Interviewer: What is the target, and where does the antibody sit?

Designer: It is a DUF2188 domain-containing protein from Bacteroidaceae. The antibody Fv is modelled against strands, loops and a helical stretch bearing acidic and aromatic side chains. All structures and binding changes here come from prediction, not laboratory measurement.

Interviewer: The target sequence is: MKTYDIYFSDGSSSDNKGFFIRTEEKAIRMAEDMLVKGNSYIEDYAGGTISVVDSEGNTVWSKPIPVQ

The starting design is: VH: QVQLVQSGAEVKKPGASVKVSCKASGYTFTVFYMHWVRQAPGQGLEWMGTIEILLGLQNYAQKFQGRVSMTRDTSTSTVYMELSSLRYEDTAVYYCARDNPFGYYDSDSYSNEALYYWGQGTLVTVSS VL: QSVLTQPASVSGSPGQSITISCTGTSSDIFRRNSISWYQQHPGKAPKLMIYEYSKLASGVSSRFSGSKSGNTASLTISGLQAEDEADYYCFSYLRKGKLVFGGGTKLTVL

Predicted complex (target, then binder):
Amino acid sequence: MKTYDIYFSDGSSSDNKGFFIRTEEKAIRMAEDMLVKGNSYIEDYAGGTISVVDSEGNTVWSKPIPVQ
Amino acid sequence: QVQLVQSGAEVKKPGASVKVSCKASGYTFTVFYMHWVRQAPGQGLEWMGTIEILLGLQNYAQKFQGRVSMTRDTSTSTVYMELSSLRYEDTAVYYCARDNPFGYYDSDSYSNEALYYWGQGTLVTVSS
Amino acid sequence: QSVLTQPASVSGSPGQSITISCTGTSSDIFRRNSISWYQQHPGKAPKLMIYEYSKLASGVSSRFSGSKSGNTASLTISGLQAEDEADYYCFSYLRKGKLVFGGGTKLTVL
């Protein structure tokens, strides 16, 4: 069964949440909520990329992280 | 049960490289980070870096940037740490350590940043 | 040197309580509540005691507790026992996937 996690990158550094999210739709909703509410990942990776990655290593959704 | 078994002690000369292995068992290898931590004799713990296993992504402490390389082999559930251009002060016990895997889906939990399981340590001695 | 400052040593008598501090160099180092504490006896690998600044790791005595205020995290050991004599380290997320240990504190039980 596929699971999903959320990754952050600025091209030279990266992080992921380490979650086992069971549906793609929930993972995307959580990632979009992080973009709206902010958190330390969004602050650290401003100008970079937030992505949803499945348990096979495929990126299934991605958006830029705004500067500021 | 989770086990992290490291390769045996090594003696190296200055300028050489060392590659320490850490074989993981008892869990799904690709879903966790592996950290490398060292401890020189009589000194404190020093975080060297992390490898995220699924994508093979690394983050290194700045002190080791350019000298350390962390890799993994998913077919053998093994991570490697290679430290090059060895100096006498690199004499230390090197540990692999796995994060605490249980993050929460709906929160800003950062539980993957605690080192719950540790290997037995690998002594690397740098001497002429 | 480490961005997390711990006292080099602390001491206490059996039955007493002691507190070990871990102070960050900037106000935002602990913003992720990712502070953890490790106990290390001589010749052994470290053992996780506290994670997420205040949560007890599995199998750890409730005599151990953790807290934070501002840029200082604290480990408190109540009812000191001889086996608590060890080195103690705080560990925290710094930024962009980088983490750091404090310098360590040697606890002596007199």
């Amino acid at each position: 069964m596929k699971t999903y996690d959320i990754y952050f990158s600025d091209g030279s550094s990266s992080d992921n949440k380490g979650f086992f999210i069971r549906t793609e739709e929930k993972a995307i909703r959580m990632a979009e909520d992080m973009l709206v509410k902010g958190n330390s990942y969004i602050e650290d990776y401003a100008g970079g990329t937030i992505s949803v990655v499945d348990s096979e290593g495929n990126t299934v959704w991605s958006k830029p992280i705004p500067v500021q | 049960q989770v086990q992290l078994v490291q390769s045996g002690a090594e003696v190296k000369k200055p300028g050489a490289s060392v590659k320490v292995s850490c074989k993981a068992s008892g869990y799904t290898f690709t879903v966790f980070y592996m950290h490398w931590v060292r401890q020189a004799p009589g000194q404190g713990l020093e975080w060297m870096g992390t490898i995220e296993i699924l994508l093979g992504l690394q983050n290194y402490a700045q002190k080791f940037q350019g000298r350390v390389s962390m890799t993994r082999d998913t077919s053998t559930s093994t991570v490697y740490m290679e430290l090059s251009s060895l100096r006498y002060e690199d004499t230390a016990v090197y540990y692999c350590a796995r994060d605490n895997p249980f993050g929460y889906y709906d929160s800003d939990s950062y539980s993957n940043e605690a080192l719950y399981y540790w290997g037995q340590g690998t002594l690397v001695t740098v001497s002429s | 040197q480490s961005v997390l400052t711990q006292p080099a040593s602390v001491s206490g008598s059996p039955g007493q309580s002691i507190t070990i501090s871990c102070t960050g160099t900037s106000s935002d180092i602990f913003r992720r509540n990712s502070i953890s504490w490790y106990q290390q006896h001589p010749g052994k690998a470290p053992k996780l005691m506290i994670y997420e600044y205040s949560k007890l790791a599995s199998g750890v005595s409730s005599r151990f507790s953790g807290s934070k205020s501002g840029n200082t995290a604290s480990l408190t050991i109540s009812g000191l026992q001889a086996e608590d004599e060890a080195d103690y380290y705080c560990f925290s997320y710094l930024r962009k996937g980088k983490l750091v240990f404090g310098g360590g504190t040697k606890l002596t039980v007199l």

Numbering is sequential along each chain. What comes of the first step, heavy-chain Ser109Tyr + Glu113Gln + light-chain Tyr93Arg?

Designer: The serine and glutamate only graze the target, while the light-chain tyrosine hydrogen-bonds to target Asp15. The predicted effect is positive, making this the running best. The arginine forms a salt bridge with Asp15, and neither new heavy-chain residue makes steady contact. Charge pairing probably helps, though no change is isolated.

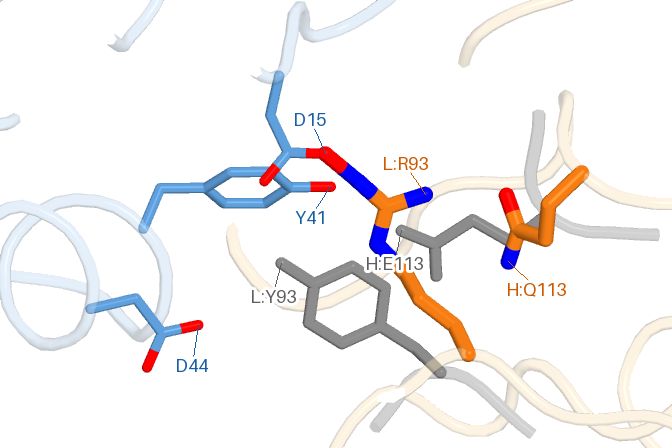
Light-chain Tyr93Arg + heavy-chain Glu113Gln, with old side chains gray, new ones orange, and target Asp15, Tyr41 and Asp44 blue. In every panel, a dashed line is a polar contact in that particular model; the text follows the consensus of the predictions, so the two can differ.

Interviewer: What about heavy-chain Leu55Asn + Tyr110Phe?

Designer: The leucine rests against target Tyr7, Val53 and Gly57, the tyrosine against Lys17 and Tyr41. The variant scores far below the running best and is dropped. Its placement is too uncertain to read contacts from. Since phenylalanine keeps the ring, putting polar asparagine on a hydrophobic patch seems the likelier cause.

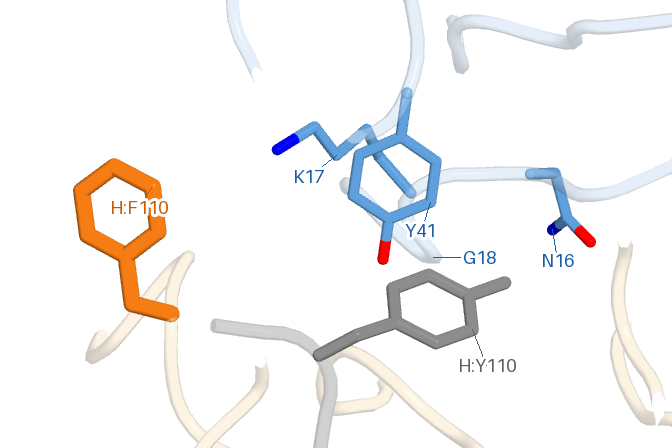
Heavy-chain Tyr110Phe, laid onto the earlier pose, with target Asn16, Lys17, Gly18 and Tyr41.

Interviewer: And heavy-chain Pro101Gln + Tyr105Lys?

Designer: The proline has no steady contact, and the tyrosine lies against target Met30. The predicted effect is neutral, so neither change is kept. Glutamine also stays unengaged, and lysine merely brushes target Phe19. New packing elsewhere, on target Gly18 and Ser40, may offset the lost ring.

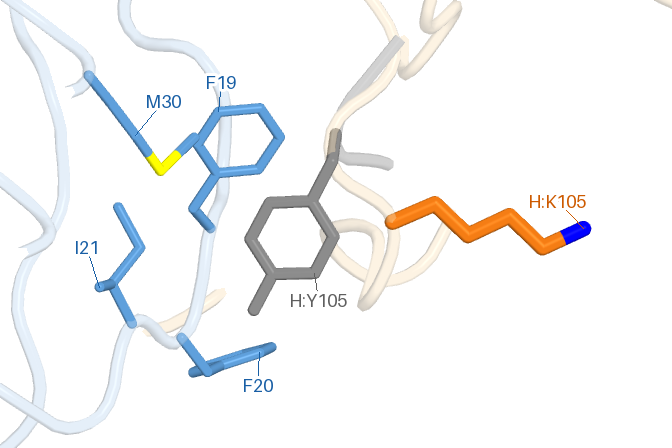
Heavy-chain Tyr105Lys with target Phe19, Phe20, Ile21 and Met30.

Interviewer: How does heavy-chain Pro101Arg + Ser111Tyr fare?

Designer: Neither old residue holds a steady contact. The modelled interaction gets stronger, and both changes stay. Arginine pairs with target Asp5, hydrogen-bonds to the backbone of Gly18 and Phe19, and lies against Gly18 and Phe20. Tyrosine covers target Asn16 and Gly18. Both may contribute, with arginine offering reach and charge that glutamine lacks.

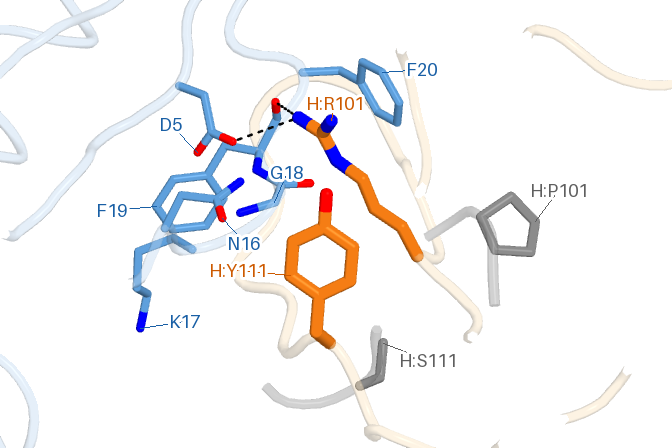
Heavy-chain Pro101Arg + Ser111Tyr with target Asp5 and Asn16 through Phe20.

Interviewer: What happens with heavy-chain Tyr33Asn + Tyr105Asp?

Designer: The first tyrosine packs against and hydrogen-bonds to target Asn16; the second now touches Thr3, Phe20 and Arg22. This scores above the running best and replaces it. Asparagine keeps the hydrogen bond, while aspartate only skims Phe20 and Arg22. Packing gained elsewhere, on target Phe19 and Ser40, may help, but the contacts give no clear explanation.

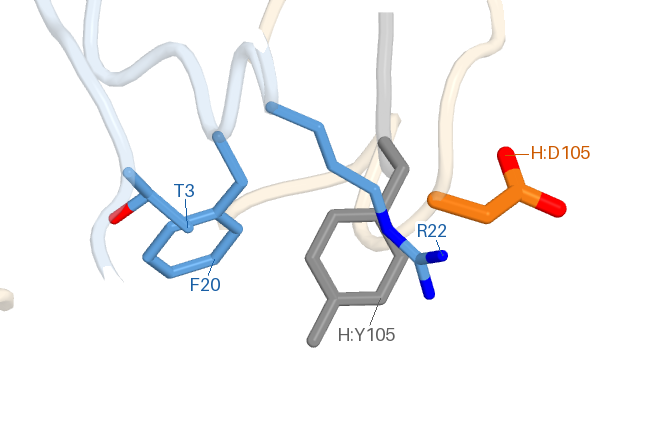
Heavy-chain Tyr105Asp with target Thr3, Phe20 and Arg22.

Interviewer: And heavy-chain Phe32Ser + Tyr104Val?

Designer: Both rings lean on target Phe20. The predicted effect is negative, so the rings stay. Neither smaller replacement makes steady contact, suggesting that Phe20 benefits from cover by at least one of those rings.

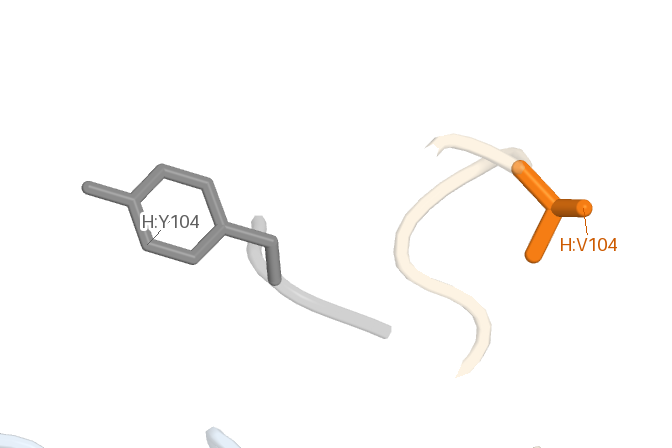
Heavy-chain Tyr104Val, with the old binder laid onto the new pose.

Interviewer: What does heavy-chain Tyr110Lys + light-chain Arg32Asp do?

Designer: The tyrosine touches target Lys17 and Phe19. The arginine hydrogen-bonds to target Ser40, touches Tyr41 and pairs with Asp44. The variant scores about level and is set aside. Lysine retains the Phe19 contact and aspartate the Ser40 bond. New contacts elsewhere, with target Ile21 and Ser40, may compensate for the lost salt bridge.

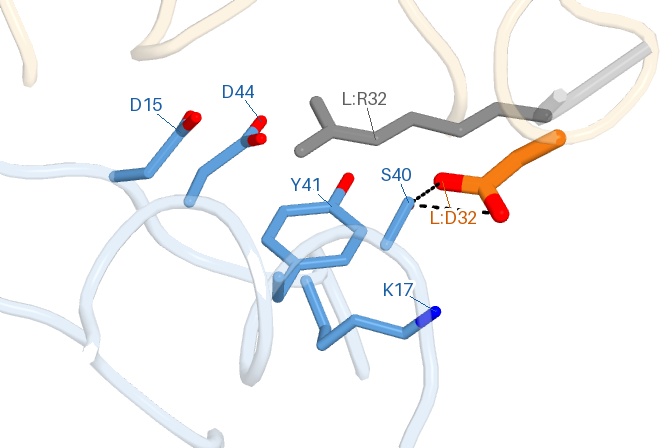
Light-chain Arg32Asp with target Asp15, Lys17, Ser40, Tyr41 and Asp44.

Interviewer: How about light-chain Arg31Lys + Lys96Tyr?

Designer: The arginine touches target Ser40 and pairs with Asp44. The lysine pairs with target Asp10 and lies along Ser13, Asp44 and Tyr45. The modelled interaction gets weaker, and the running best stands. The new lysine has no steady partner; tyrosine keeps the packing and bonds to the Asp44 backbone, but loses Asp10. Either missing salt bridge could be responsible.

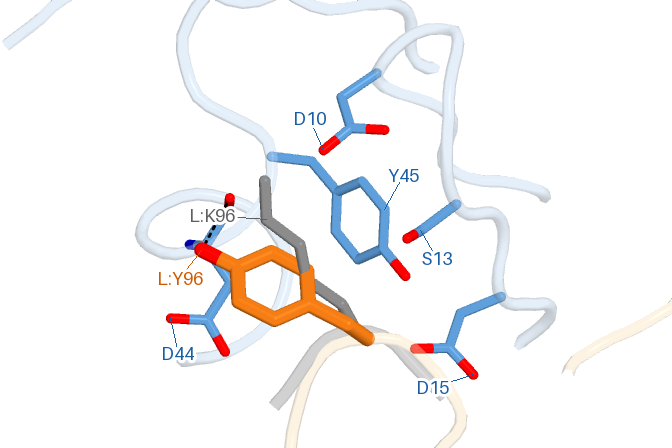
Light-chain Lys96Tyr with target Asp10, Ser13, Asp15, Asp44 and Tyr45.

Interviewer: And heavy-chain Gln58Thr + Tyr110Ser?

Designer: The glutamine lacks steady contact, and the tyrosine meets target Lys17 and Phe19. Predicted binding hardly moves, so neither change is kept. Threonine remains unengaged and serine just grazes target Tyr41, suggesting this ring is dispensable.

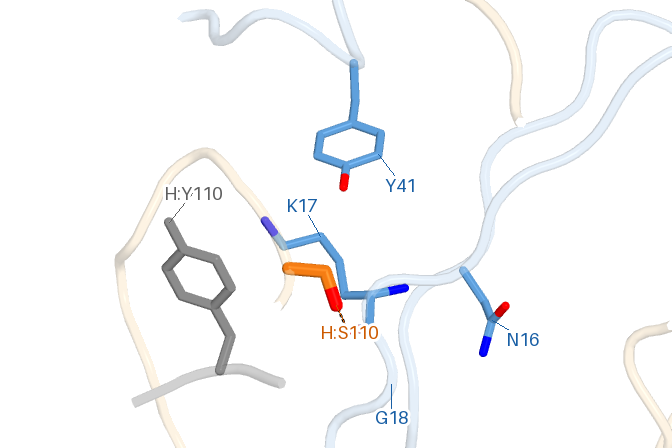
Heavy-chain Tyr110Ser with target Asn16, Lys17, Gly18 and Tyr41, the old binder laid onto the new pose.

Interviewer: What follows from heavy-chain Val31Thr + light-chain Lys96Thr?

Designer: The valine sits against target Phe20, while the lysine holds Asp10 and its neighbouring packing. The predicted effect is strongly negative, and both changes are dropped. The heavy-chain threonine loses Phe20, the light-chain one only brushes Ser13, and other contacts rearrange. Threonine probably lacks the lysine's reach and charge, though the lost valine may also matter.

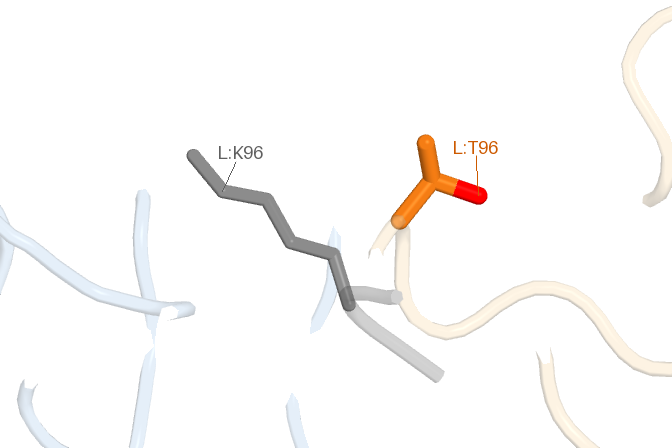
Light-chain Lys96Thr, with the old binder laid onto the new pose.

Interviewer: What about heavy-chain Glu52Asn + Phe102Ser?

Designer: The glutamate touches and hydrogen-bonds to target Tyr7; the phenylalanine has no steady partner. The modelled interaction gets stronger, giving a new running best. Asparagine preserves both Tyr7 contacts, and serine skims target Gly18. The contacts do not explain the gain, though shedding negative charge near an acidic surface might.

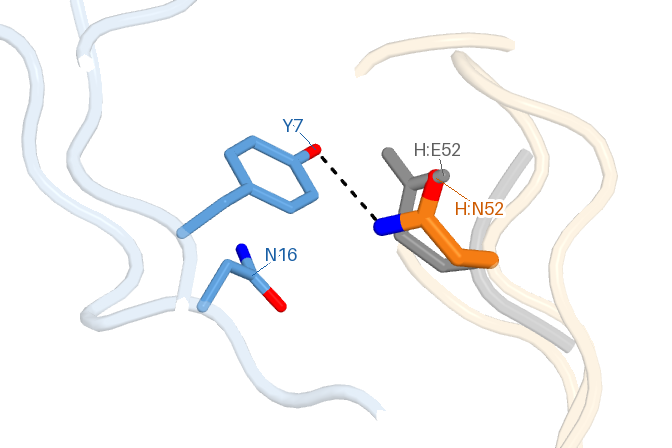
Heavy-chain Glu52Asn with target Tyr7 and Asn16.

Interviewer: And heavy-chain Arg101Leu + Gly103Leu + light-chain Lys96Asn?

Designer: The arginine engages target Asp5 and Gly18 through Phe20, the glycine grazes Gly18, and the lysine meets Asp10, Ser13, Asp44 and Tyr45. This scores far below the running best and is discarded. Heavy-chain Leu101 keeps only Phe20, the other leucine has no steady contact, and asparagine keeps only Tyr45. Lost salt bridges and backbone hydrogen bonds are the likely cost.

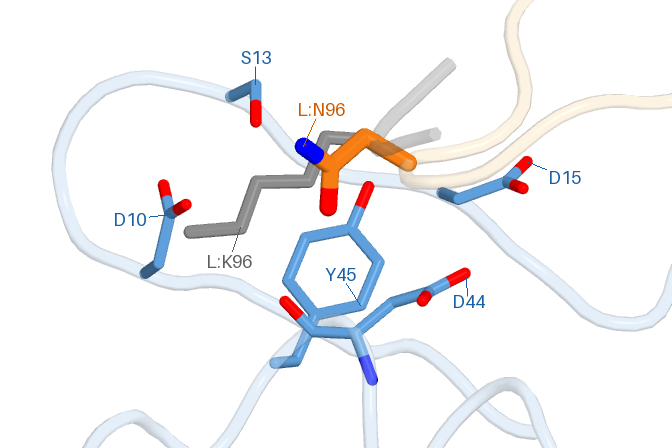
Light-chain Lys96Asn with target Asp10, Ser13, Asp15, Asp44 and Tyr45.

Interviewer: How does heavy-chain Asn52Val + Asp108Ser do?

Designer: The asparagine bonds to target Tyr7, and the aspartate brushes Lys17. The modelled interaction gets much weaker, so neither change stays. Valine touches Tyr7 without a hydrogen bond, serine meets target Phe19, and heavy-chain Leu55 loses target Val53. The missing hydrogen bond is a plausible cause, though not an isolated one.

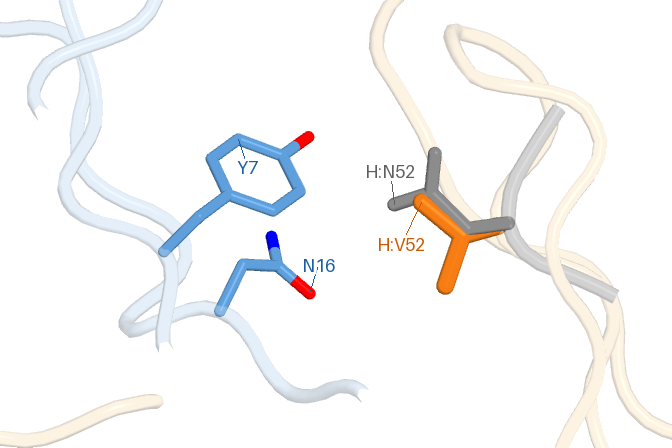
Heavy-chain Asn52Val with target Tyr7 and Asn16.

Interviewer: What of heavy-chain Asp108Glu + light-chain Arg32Pro?

Designer: The aspartate skims target Lys17, and the arginine now only rests on Ser40. The predicted effect is neutral, leaving the running best in place. Neither replacement makes steady contact, so both positions seem to contribute little here.

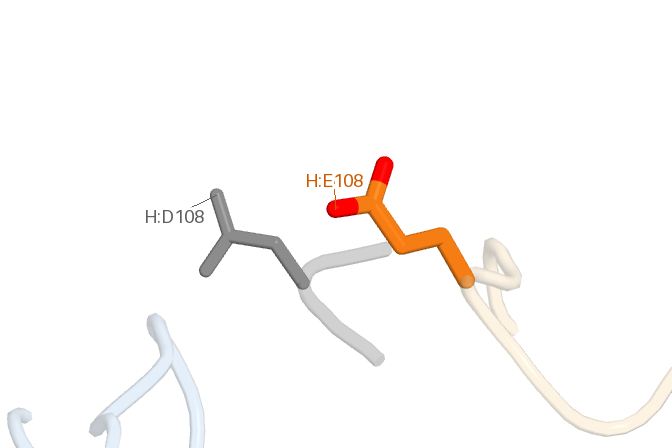
Heavy-chain Asp108Glu, with the old binder laid onto the new pose.

Interviewer: And heavy-chain Asn52Arg + Tyr104His?

Designer: The asparagine holds target Tyr7, while the tyrosine now just grazes Phe19. The variant scores about the same and is not adopted. Histidine is unengaged, but arginine pairs with target Asp15 and hydrogen-bonds to Asn16 and the Ser14 backbone. These polar contacts may make up for leaving Tyr7.

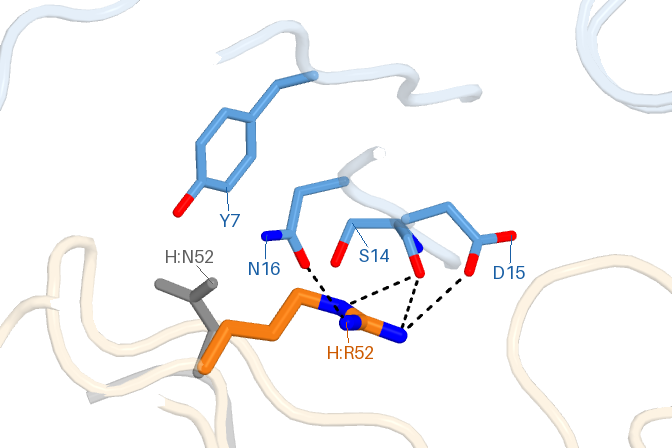
Heavy-chain Asn52Arg with target Tyr7, Ser14, Asp15 and Asn16.

Interviewer: Which design is best overall?

Designer: The one from step eleven, which scores far above the start and has a confidently predicted interface. It carries heavy-chain Tyr33Asn + Glu52Asn + Pro101Arg + Phe102Ser + Tyr105Asp + Ser109Tyr + Ser111Tyr + Glu113Gln and light-chain Tyr93Arg.

Its sequence is: VH: QVQLVQSGAEVKKPGASVKVSCKASGYTFTVFNMHWVRQAPGQGLEWMGTINILLGLQNYAQKFQGRVSMTRDTSTSTVYMELSSLRYEDTAVYYCARDNRSGYDDSDYYYNQALYYWGQGTLVTVSS VL: QSVLTQPASVSGSPGQSITISCTGTSSDIFRRNSISWYQQHPGKAPKLMIYEYSKLASGVSSRFSGSKSGNTASLTISGLQAEDEADYYCFSRLRKGKLVFGGGTKLTVL

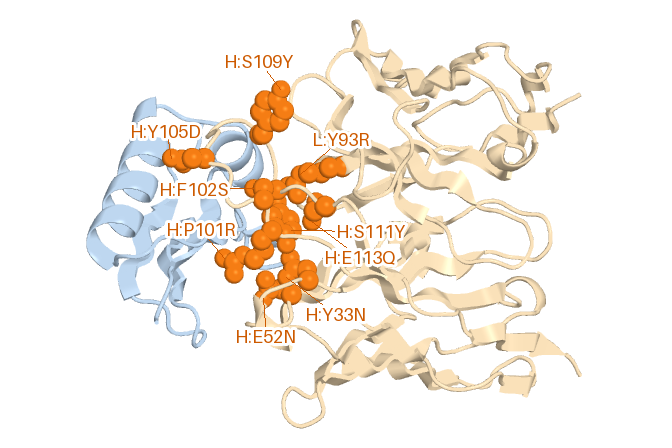
The final complex, with the target pale blue, the binder pale orange and changed side chains as orange spheres.

Interviewer: What does this target want from a binder?

Designer: The predictions favor long, positive side chains facing its aspartates: heavy-chain Arg101 at target Asp5, and light-chain Arg93, Arg95 and Lys96 at target Asp15, Asp44 and Asp10, respectively. They also favor hydrophobic cover, with heavy-chain Leu55 on target Tyr7 and Val53, heavy-chain Val31 on target Phe20, and heavy-chain Tyr111 over target Lys17 and Gly18. Hydrogen-bonding side chains suit heavy-chain positions 33 and 52, where asparagines meet target Asn16 and Tyr7.

Because the changes come in groups, each position's role is an inference. Heavy-chain position 110 and light-chain position 32 appear fairly tolerant. The predictions argue against replacing light-chain Lys96 or heavy-chain Arg101 with uncharged residues, stripping the packing around target Phe20, or making heavy-chain position 55 polar or position 52 nonpolar.